Target, a carboxymuconolactone decarboxylase family protein from a Nitrospirota bacterium: MTQSPTSSPEMTSILEPIRRQLGFIPNLLDELKKNPAVLRTYLQGQQALASGMLSPREQQAVQLRVSVMNQCTYCQAAHRWLGKQVGLTGEEIQTIERGEVPPKDTDLAGVIHATSLLFERKGWLNPETLQMLERQGVSREKLYEIIAYIGLKTISNYINHVAHTPIDSQFTSSGSQV

Starting design, a 72-residue minibinder: DFLRRLFGSPNRDELLDRMFEQAQRAYRRALERAERTGDPDDRRAAARAYNNLFFFPFYIVIAYLDYREENR

Predicted starting complex, target first:
């Protein structure tokens, strides 16, 4: 390290826009900022995928499902909280966590199914499976976004394992309902 | 450009607060409409507005990272 602390105040305050808007800085982000390239990778990936073909409900369902399969209790808590903000019900959240298809909610069924299959089979999906997923509303474009989320969440999931990141109390307390 | 405007402004925090408040209002309007109509299109619009609101500070952090890179 060749620079003084005053020449790095941007990194000590880089996340203040998040604190200012959310009222807290999620502990994961404090961990990610230890490496600015990793922080940038994660945030830019989130930004790009947020504008993709998956709806906000589908985005949260996929990320919750990946976090369960990667055994990350931090991100499981975070995505339950975020899922509620975009309209996931408690029943839908529990179904996603168990890897089941939500009853009567066809907008999530395909993406939950695709996420589990992609994860379990490491992307080795035969043509019959691909056709079945397309019939469930998972186009090739959505499928590739799910793959991207598997990669992106593995970054955050594994970092939380390494750091033993504590779960923010804000993710476990009663919050706004959609 | 946005970076020069943001970092050249002596009232940066006030500018960011106003931008955030605009995103909050857009979300509230979209949510109220979706609740009133029950229309799936309006619900999708509300969810997109929520994403914009939630990711707003992320965009600013990315801008800060870009600013640091340009001034390294």
């Amino acid at each position: 390290m060749t620079q003084s602390p005053t020449s790095s105040p941007e990194m000590t305050s880089i996340l203040e826009p998040i604190r200012r808007q959310l009222g807290f800085i999620p502990n994961l982000l404090d961990e990610l900022k230890k490496n600015p390239a990793v922080l940038r990778t994660y945030l830019q990936g989130q930004q790009a995928l947020a504008s993709g073909m998956l709806s906000p409900r589908e985005q949260q369902a996929v990320q919750l499902r990946v976090s369960v399969m990667n055994q990350c209790t931090y991100c499981q808590a975070a995505h339950r909280w975020l899922g509620k903000q975009v309209g996931l019900t408690g029943e839908e959240i529990q179904t996603i966590e168990r890897g089941e298809v939500p009853p009567k909610d066809t907008d999530l069924a395909g993406v939950i199914h695709a996420t589990s299959l992609l994860f379990e089979r490491k992307g080795w999906l035969n043509p019959e499976t691909l056709q079945m997923l397309e019939r469930q509303g998972v186009s090739r474009e959505k499928l590739y976004e799910i793959i991207a989320y598997i990669g992106l969440k593995t970054i955050s999931n594994y970092i939380n394992h390494v750091a033993h990141t504590p779960i923010d109390s804000q993710f476990t307390s009663s919050g706004s309902q959609v | 450009d946005f970076l020069r405007r943001l970092f050249g402004s002596p009232n940066r925090d006030e500018l960011l607060d106003r931008m955030f408040e605009q995103a909050q209002r857009a979300y509230r309007r979209a949510l109220e409409r979706a609740e009133r109509t029950g229309d799936p299109d309006d619900r999708r619009a509300a969810a997109r507005a929520y994403n914009n609101l939630f990711f707003f500070p992320f965009y600013i952090v990315i801008a800060y990272l870009d600013y640091r890179e340009e001034n390294r």

The site is a largely helical surface with a hydrophobic center, including target Ile18, Leu22 and Leu43, and polar edges, including Arg20, Gln21 and Arg40. The binder's third helix lies along it, while its second helix meets target Arg20 and Gln21. All structures and effects described here are predictions, and none rests on a binding measurement.

Each mutant is built on and compared with the reference, the best design up to that point. Substitutions always refer to the binder.

## Mutant 1: Q24R

Our calculations indicate that Q24R favors complex formation. Gln24, in the binder's second helix, has no steady partner, whereas the longer arginine hydrogen-bonds to target Gln21. Binder Asp13 also gains a salt bridge to target Arg20, so the benefit may come from a better-seated helix as well as the new bond. This mutant becomes the reference.

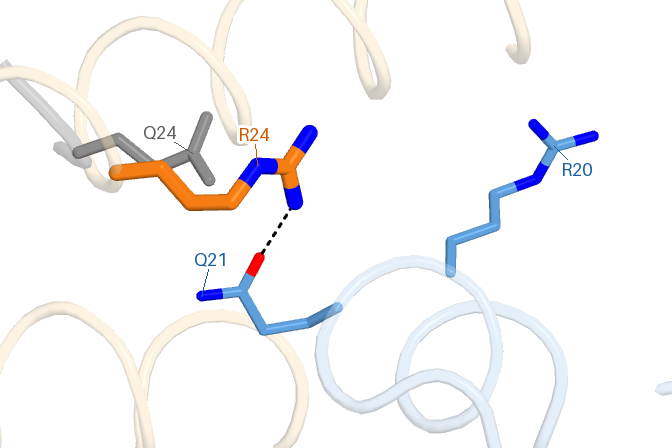
Q24R with target Arg20 and Gln21, showing the old side chain in gray, the new one in orange and target residues in blue. Only one of the repeated predictions is pictured each time, with dashes for its possible hydrogen bonds; only those that persist from model to model count as bonds in the text.

## Mutant 2: F20L

Once F20L is in the sequence, predicted affinity is about the same. Binder Phe20, in the second helix, rests against target Pro17 and Arg20, and leucine lies against Arg20 and Gln21 instead. An aromatic ring seems unnecessary at this polar edge. The reference keeps Phe20.

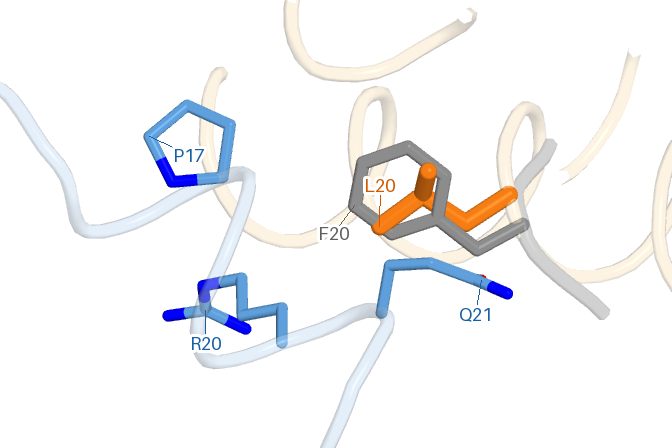
F20L beside target Pro17, Arg20 and Gln21.

## Mutant 3: L65M

L65M pushes modelled binding upward. Late in the third helix, binder Leu65 contacts target Ile14, Leu39 and Arg40. Methionine keeps these neighbors and also reaches Pro36, although a backbone hydrogen bond to Arg40 disappears. Its flexible, unbranched chain probably fits this mostly nonpolar patch better. Binder Arg68 also gains a salt bridge to target Glu10. L65M is carried forward.

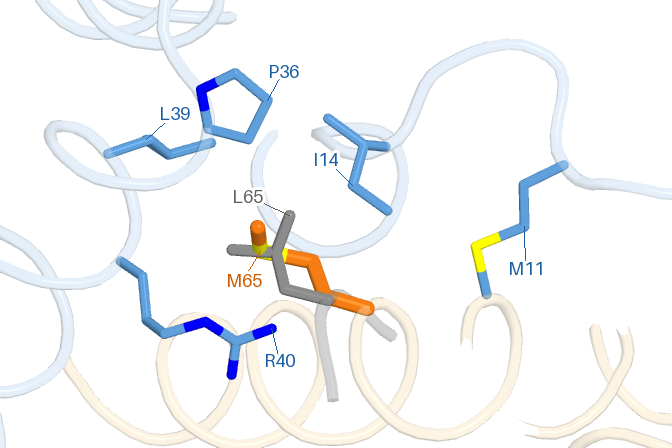
L65M among target Met11, Ile14, Pro36, Leu39 and Arg40.

## Mutant 4: Y64K

Y64K is calculated to disfavor the complex. Binder Tyr64, in the third helix, covers target Met11 and Ile14 and hydrogen-bonds to the Met11 backbone. Lysine bonds to the Ser13 backbone instead and lies against Ile14 and Pro17, while several binder contacts with the target's N-terminal loop vanish. A charged group may suit these nonpolar neighbors poorly. Tyr64 stays.

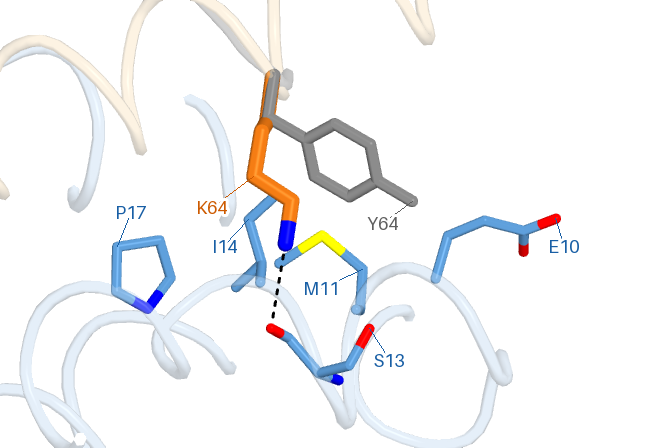
Y64K near target Glu10, Met11, Ser13, Ile14 and Pro17.

## Mutant 5: M65R

With M65R in the sequence, affinity is expected to be lower. Arginine gives up methionine's contacts with target Ile14, Leu39 and Arg40, touching only Thr6 and Pro36, and the binder shifts on the target. A positive charge is probably unwelcome on a nonpolar patch beside target Arg40. The reference retains Met65.

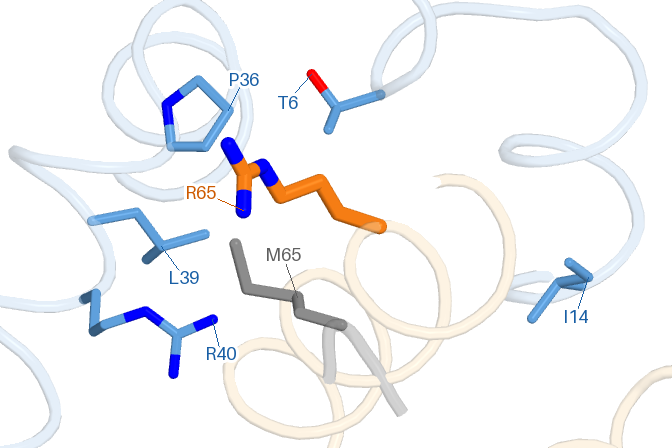
M65R with target Thr6, Ile14, Pro36, Leu39 and Arg40.

## Mutant 6: Y50F, Y59E, I62L

Together, Y50F, Y59E and I62L push predicted binding upward. All lie in the third helix. Without the hydroxyl, binder Phe50 keeps target Gln85 and Val86, leaves Val178 and gains Trp81 and Leu82, a nonpolar setting suited to a plain ring. Binder Leu62 adds target Arg40 to isoleucine's partners, Leu43 and Gln44. Binder Glu59 only grazes target Gln47, on which tyrosine rests. The binder's first loop also gains backbone hydrogen bonds to target Ser8. No single substitution can be credited, and all three enter the reference.

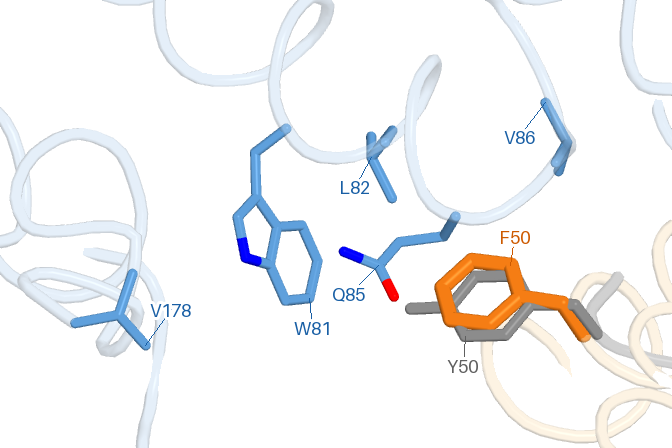
Y50F with target Trp81, Leu82, Gln85, Val86 and Val178.

## Mutant 7: F55L

Our calculations find F55L roughly neutral toward complex formation. Binder Phe55, in the third helix, lies on target Gln46 and Ala50, which the smaller leucine merely brushes. Binder Phe58 picks up target Gln47, perhaps offsetting the loss. The reference is unchanged.

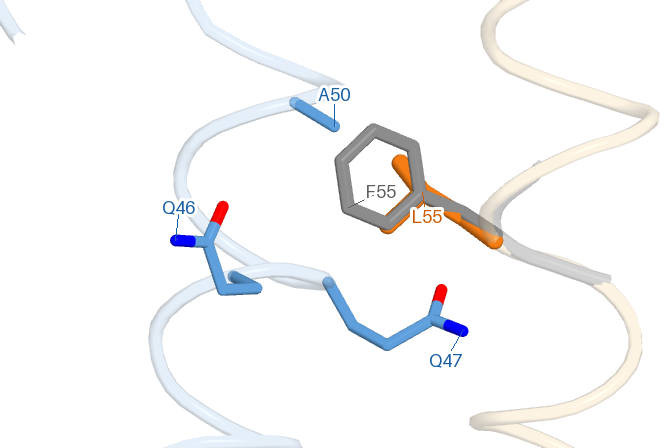
F55L next to target Gln46, Gln47 and Ala50.

## Mutant 8: A23Y, N51F, F58A

Once A23Y, N51F and F58A are in place, predicted affinity is far lower. In the third helix, binder Phe58 sits against target Ile18, Leu43 and Gln46, and alanine leaves this central space largely empty. Binder Phe51 keeps target Pro56 and adds Val86, but cannot make asparagine's hydrogen bond to Gln59. Position 23, in the second helix, hardly reaches target Gln21 with either side chain. Lost core packing and the lost bond are both plausible causes, and the mutant is dropped.

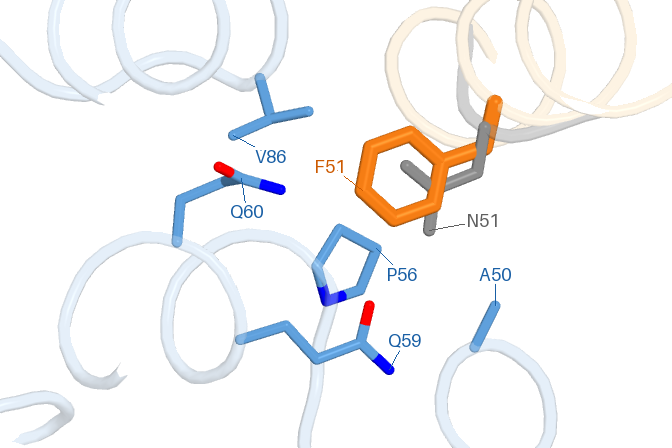
N51F with target Ala50, Pro56, Gln59, Gln60 and Val86.

## Mutant 9: P10I, Y64F, R68E

The combination of P10I, Y64F and R68E pushes computed binding downward. Pro10, in the binder's first loop, touches target Thr6 and Ser7 and makes a backbone hydrogen bond to Ser8, while isoleucine finds no lasting partner. Binder Phe64 lacks the hydroxyl to bond to target Met11 and lies on Ile14 and Pro17. Binder Glu68 loses most of arginine's contact with target Ile14 and may be repelled by nearby Glu10. These effects cannot be separated, and none of the substitutions is kept.

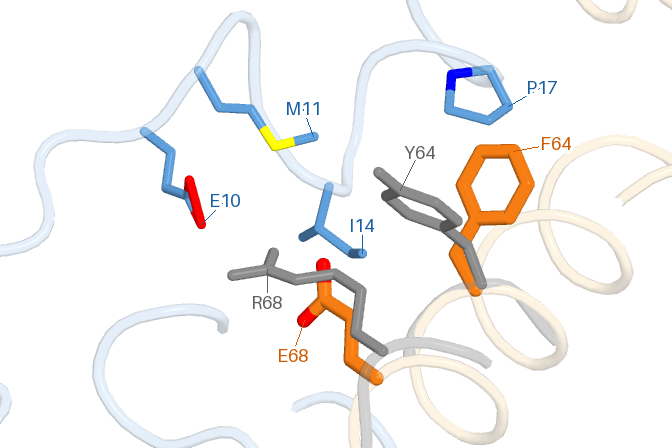
Y64F and R68E near target Glu10, Met11, Ile14 and Pro17.

## Mutant 10: G8A, R43K, Y64L

G8A, R43K and Y64L are jointly calculated to be about neutral. Binder Gly8, in the first helix, skims the target's N-terminal loop, but alanine has no steady contact, nor does either residue at position 43 in the third helix. Binder Leu64 lies on target Ile14 and Pro17. The Met11 hydrogen bond and several loop contacts are lost here too, so their loss alone probably does not explain mutants 4 and 9. The reference stands.

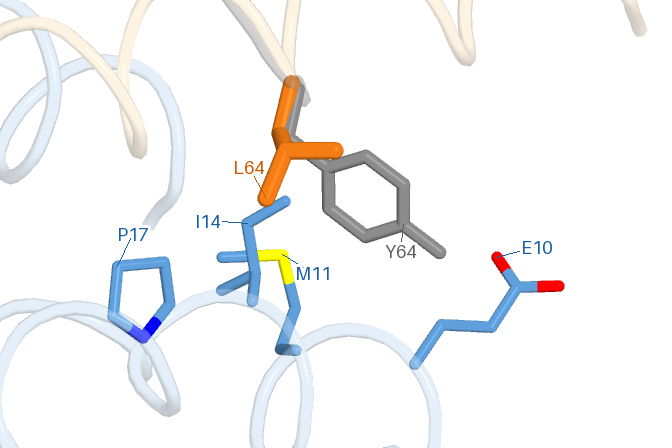
Y64L near target Glu10, Met11, Ile14 and Pro17.

## Mutant 11: F7Q, A47K, M65Y

With F7Q, A47K and M65Y present, modelled affinity is much lower. In the first helix, binder Gln7 loses phenylalanine's contact with target Met11. In the third, binder Lys47 trades alanine's packing against target Pro56 and Val86 for a hydrogen bond to the Gly52 backbone. Binder Tyr65 keeps target Ile14, Pro36 and Leu39 but loses Arg40. The binder shifts, possibly because bulkier residues near both ends of the helix prevent its original fit. This mutant is set aside.

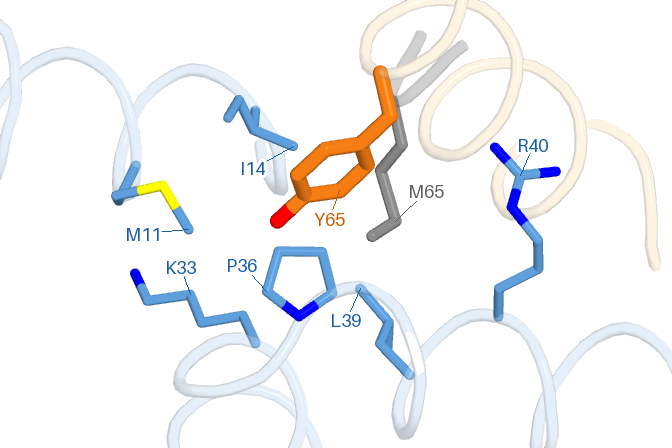
M65Y with target Met11, Ile14, Lys33, Pro36, Leu39 and Arg40.

## Mutant 12: Y27F, L53N, D66E

As a set, Y27F, L53N and D66E move predicted binding downward. In the third helix, binder Glu66 loses aspartate's salt bridge to target Arg40 despite having the same charge, suggesting that length matters. Binder Asn53 keeps the backbone hydrogen bond to target Gln21 and replaces leucine's packing on it with a side-chain bond. Position 27, in the second helix, stays peripheral, grazing target Val178 instead of Gln85. The lost salt bridge or packing could be responsible. Nothing is carried forward.

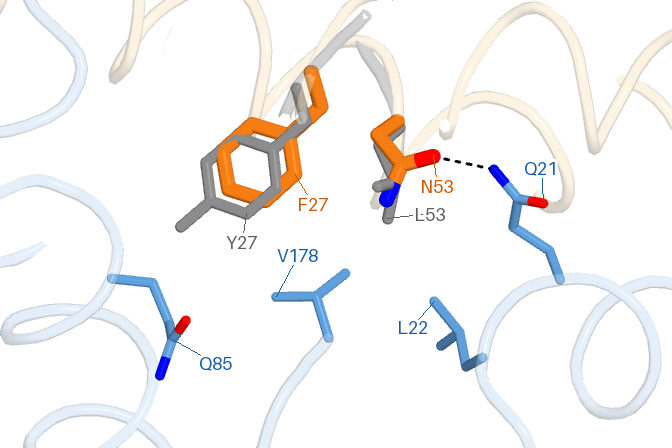
L53N and Y27F with target Gln21, Leu22, Gln85 and Val178.

## Mutant 13: S9D, L62N, E69D

Our calculations indicate that S9D, L62N and E69D together disfavor the complex. In the first loop, binder Asp9 loses serine's backbone hydrogen bonds to target Ser8. Binder Asn62 gives up target Arg40 but bonds to Gln47 and the Leu43 backbone, which may not repay the cost of burying a polar amide. Binder Asp69, late in the third helix, preserves glutamate's salt bridge to target Arg40, making it the least likely cause. The reference is retained.

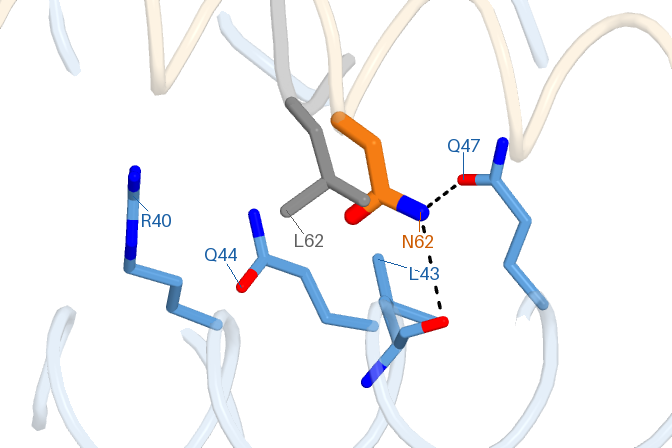
L62N among target Arg40, Leu43, Gln44 and Gln47.

## Mutant 14: R24D, F55W, L62I

Once R24D, F55W and L62I are introduced, expected affinity is lower. Binder Asp24 loses arginine's hydrogen bonds to target Gln21 and the Arg20 backbone. Binder Trp55 keeps target Gln46 but not Ala50, and binder Ile62 exchanges target Arg40 for Gln47. The decline fits the earlier benefit of Arg24, although any of the three could contribute. The reference stays as it is.

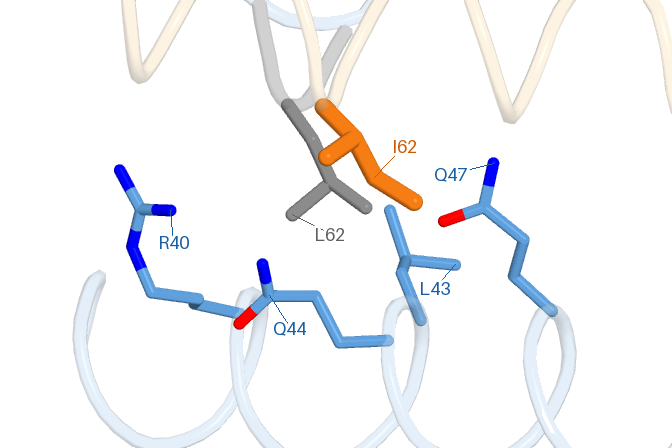
L62I among target Arg40, Leu43, Gln44 and Gln47.

## Mutant 15: G8T

G8T leaves modelled binding essentially where it is. Binder Gly8 lightly touches target Thr6, Ser7 and Ser8, and threonine brushes only Ser7. Binder Pro10 loses its packing on that loop at no evident cost, suggesting these contacts contribute little. Gly8 stays.

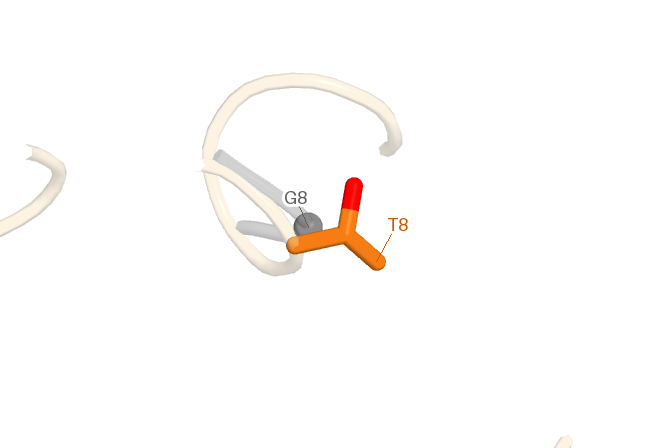
G8T, with no target residue close enough to be drawn.

## Mutant 16: F20A

F20A is predicted to be roughly neutral toward complex formation. Of phenylalanine's target partners, Pro17, Arg20 and Gln21, alanine keeps only Gln21. Binder Leu16 now contacts target Arg20, perhaps compensating, while binder Arg24 loses its bond to the Gln21 side chain. As with leucine, the ring appears dispensable. The substitution is not adopted.

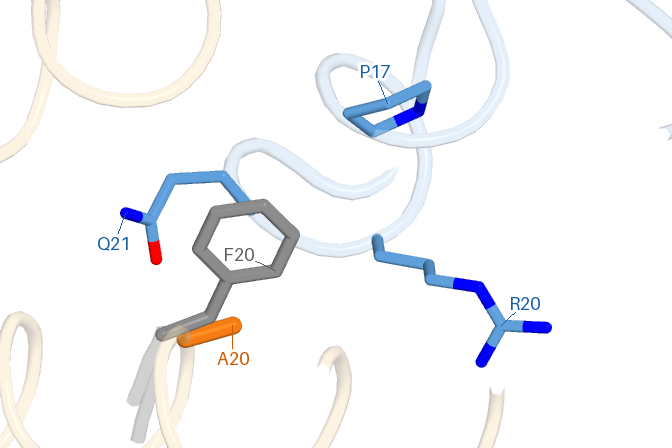
F20A beside target Pro17, Arg20 and Gln21.

## Final design

The best design overall is mutant 6, carrying Q24R, Y50F, Y59E, I62L and L65M. Its interface is confidently modelled, and it is predicted to bind far better than the starting design.

Final sequence: DFLRRLFGSPNRDELLDRMFEQARRAYRRALERAERTGDPDDRRAAARAFNNLFFFPFEIVLAYMDYREENR

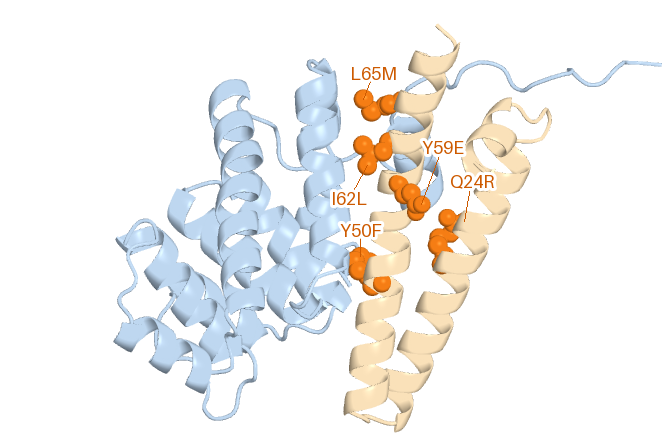
The final complex, with the target in pale blue, the binder in pale orange and side chains that differ from the start as orange spheres.

## What the target wants

The predictions favor a nonpolar face on the binder's third helix. Phe50 and Phe54 cover the patch around target Leu82, while Pro57, Phe58, Val61 and Leu62 span target Pro17, Ile18 and Leu43. Flexible, uncharged Met65 suits target Ile14, Pro36 and Leu39.

At the edges, the favored design has binder Arg24 bonding to target Gln21 and binder Asn51 to target Gln59. Binder Asp13 and Asp17 pair with target Arg20, and binder Asp66 and Glu69 with target Arg40. Single substitutions support Arg24 and Met65, while the other preferences rest on combined mutants or modelled contacts.

Binder positions 8 and 20 appear tolerant, and leucine seems acceptable at 55 and 64. The predictions argue against lysine at 64 and arginine at 65. Less certainly, they also disfavor shrinking Phe58, enlarging Ala47, placing tyrosine at 65 or asparagine at 62, and giving up the polar contacts of Arg24, Asn51 or Asp66.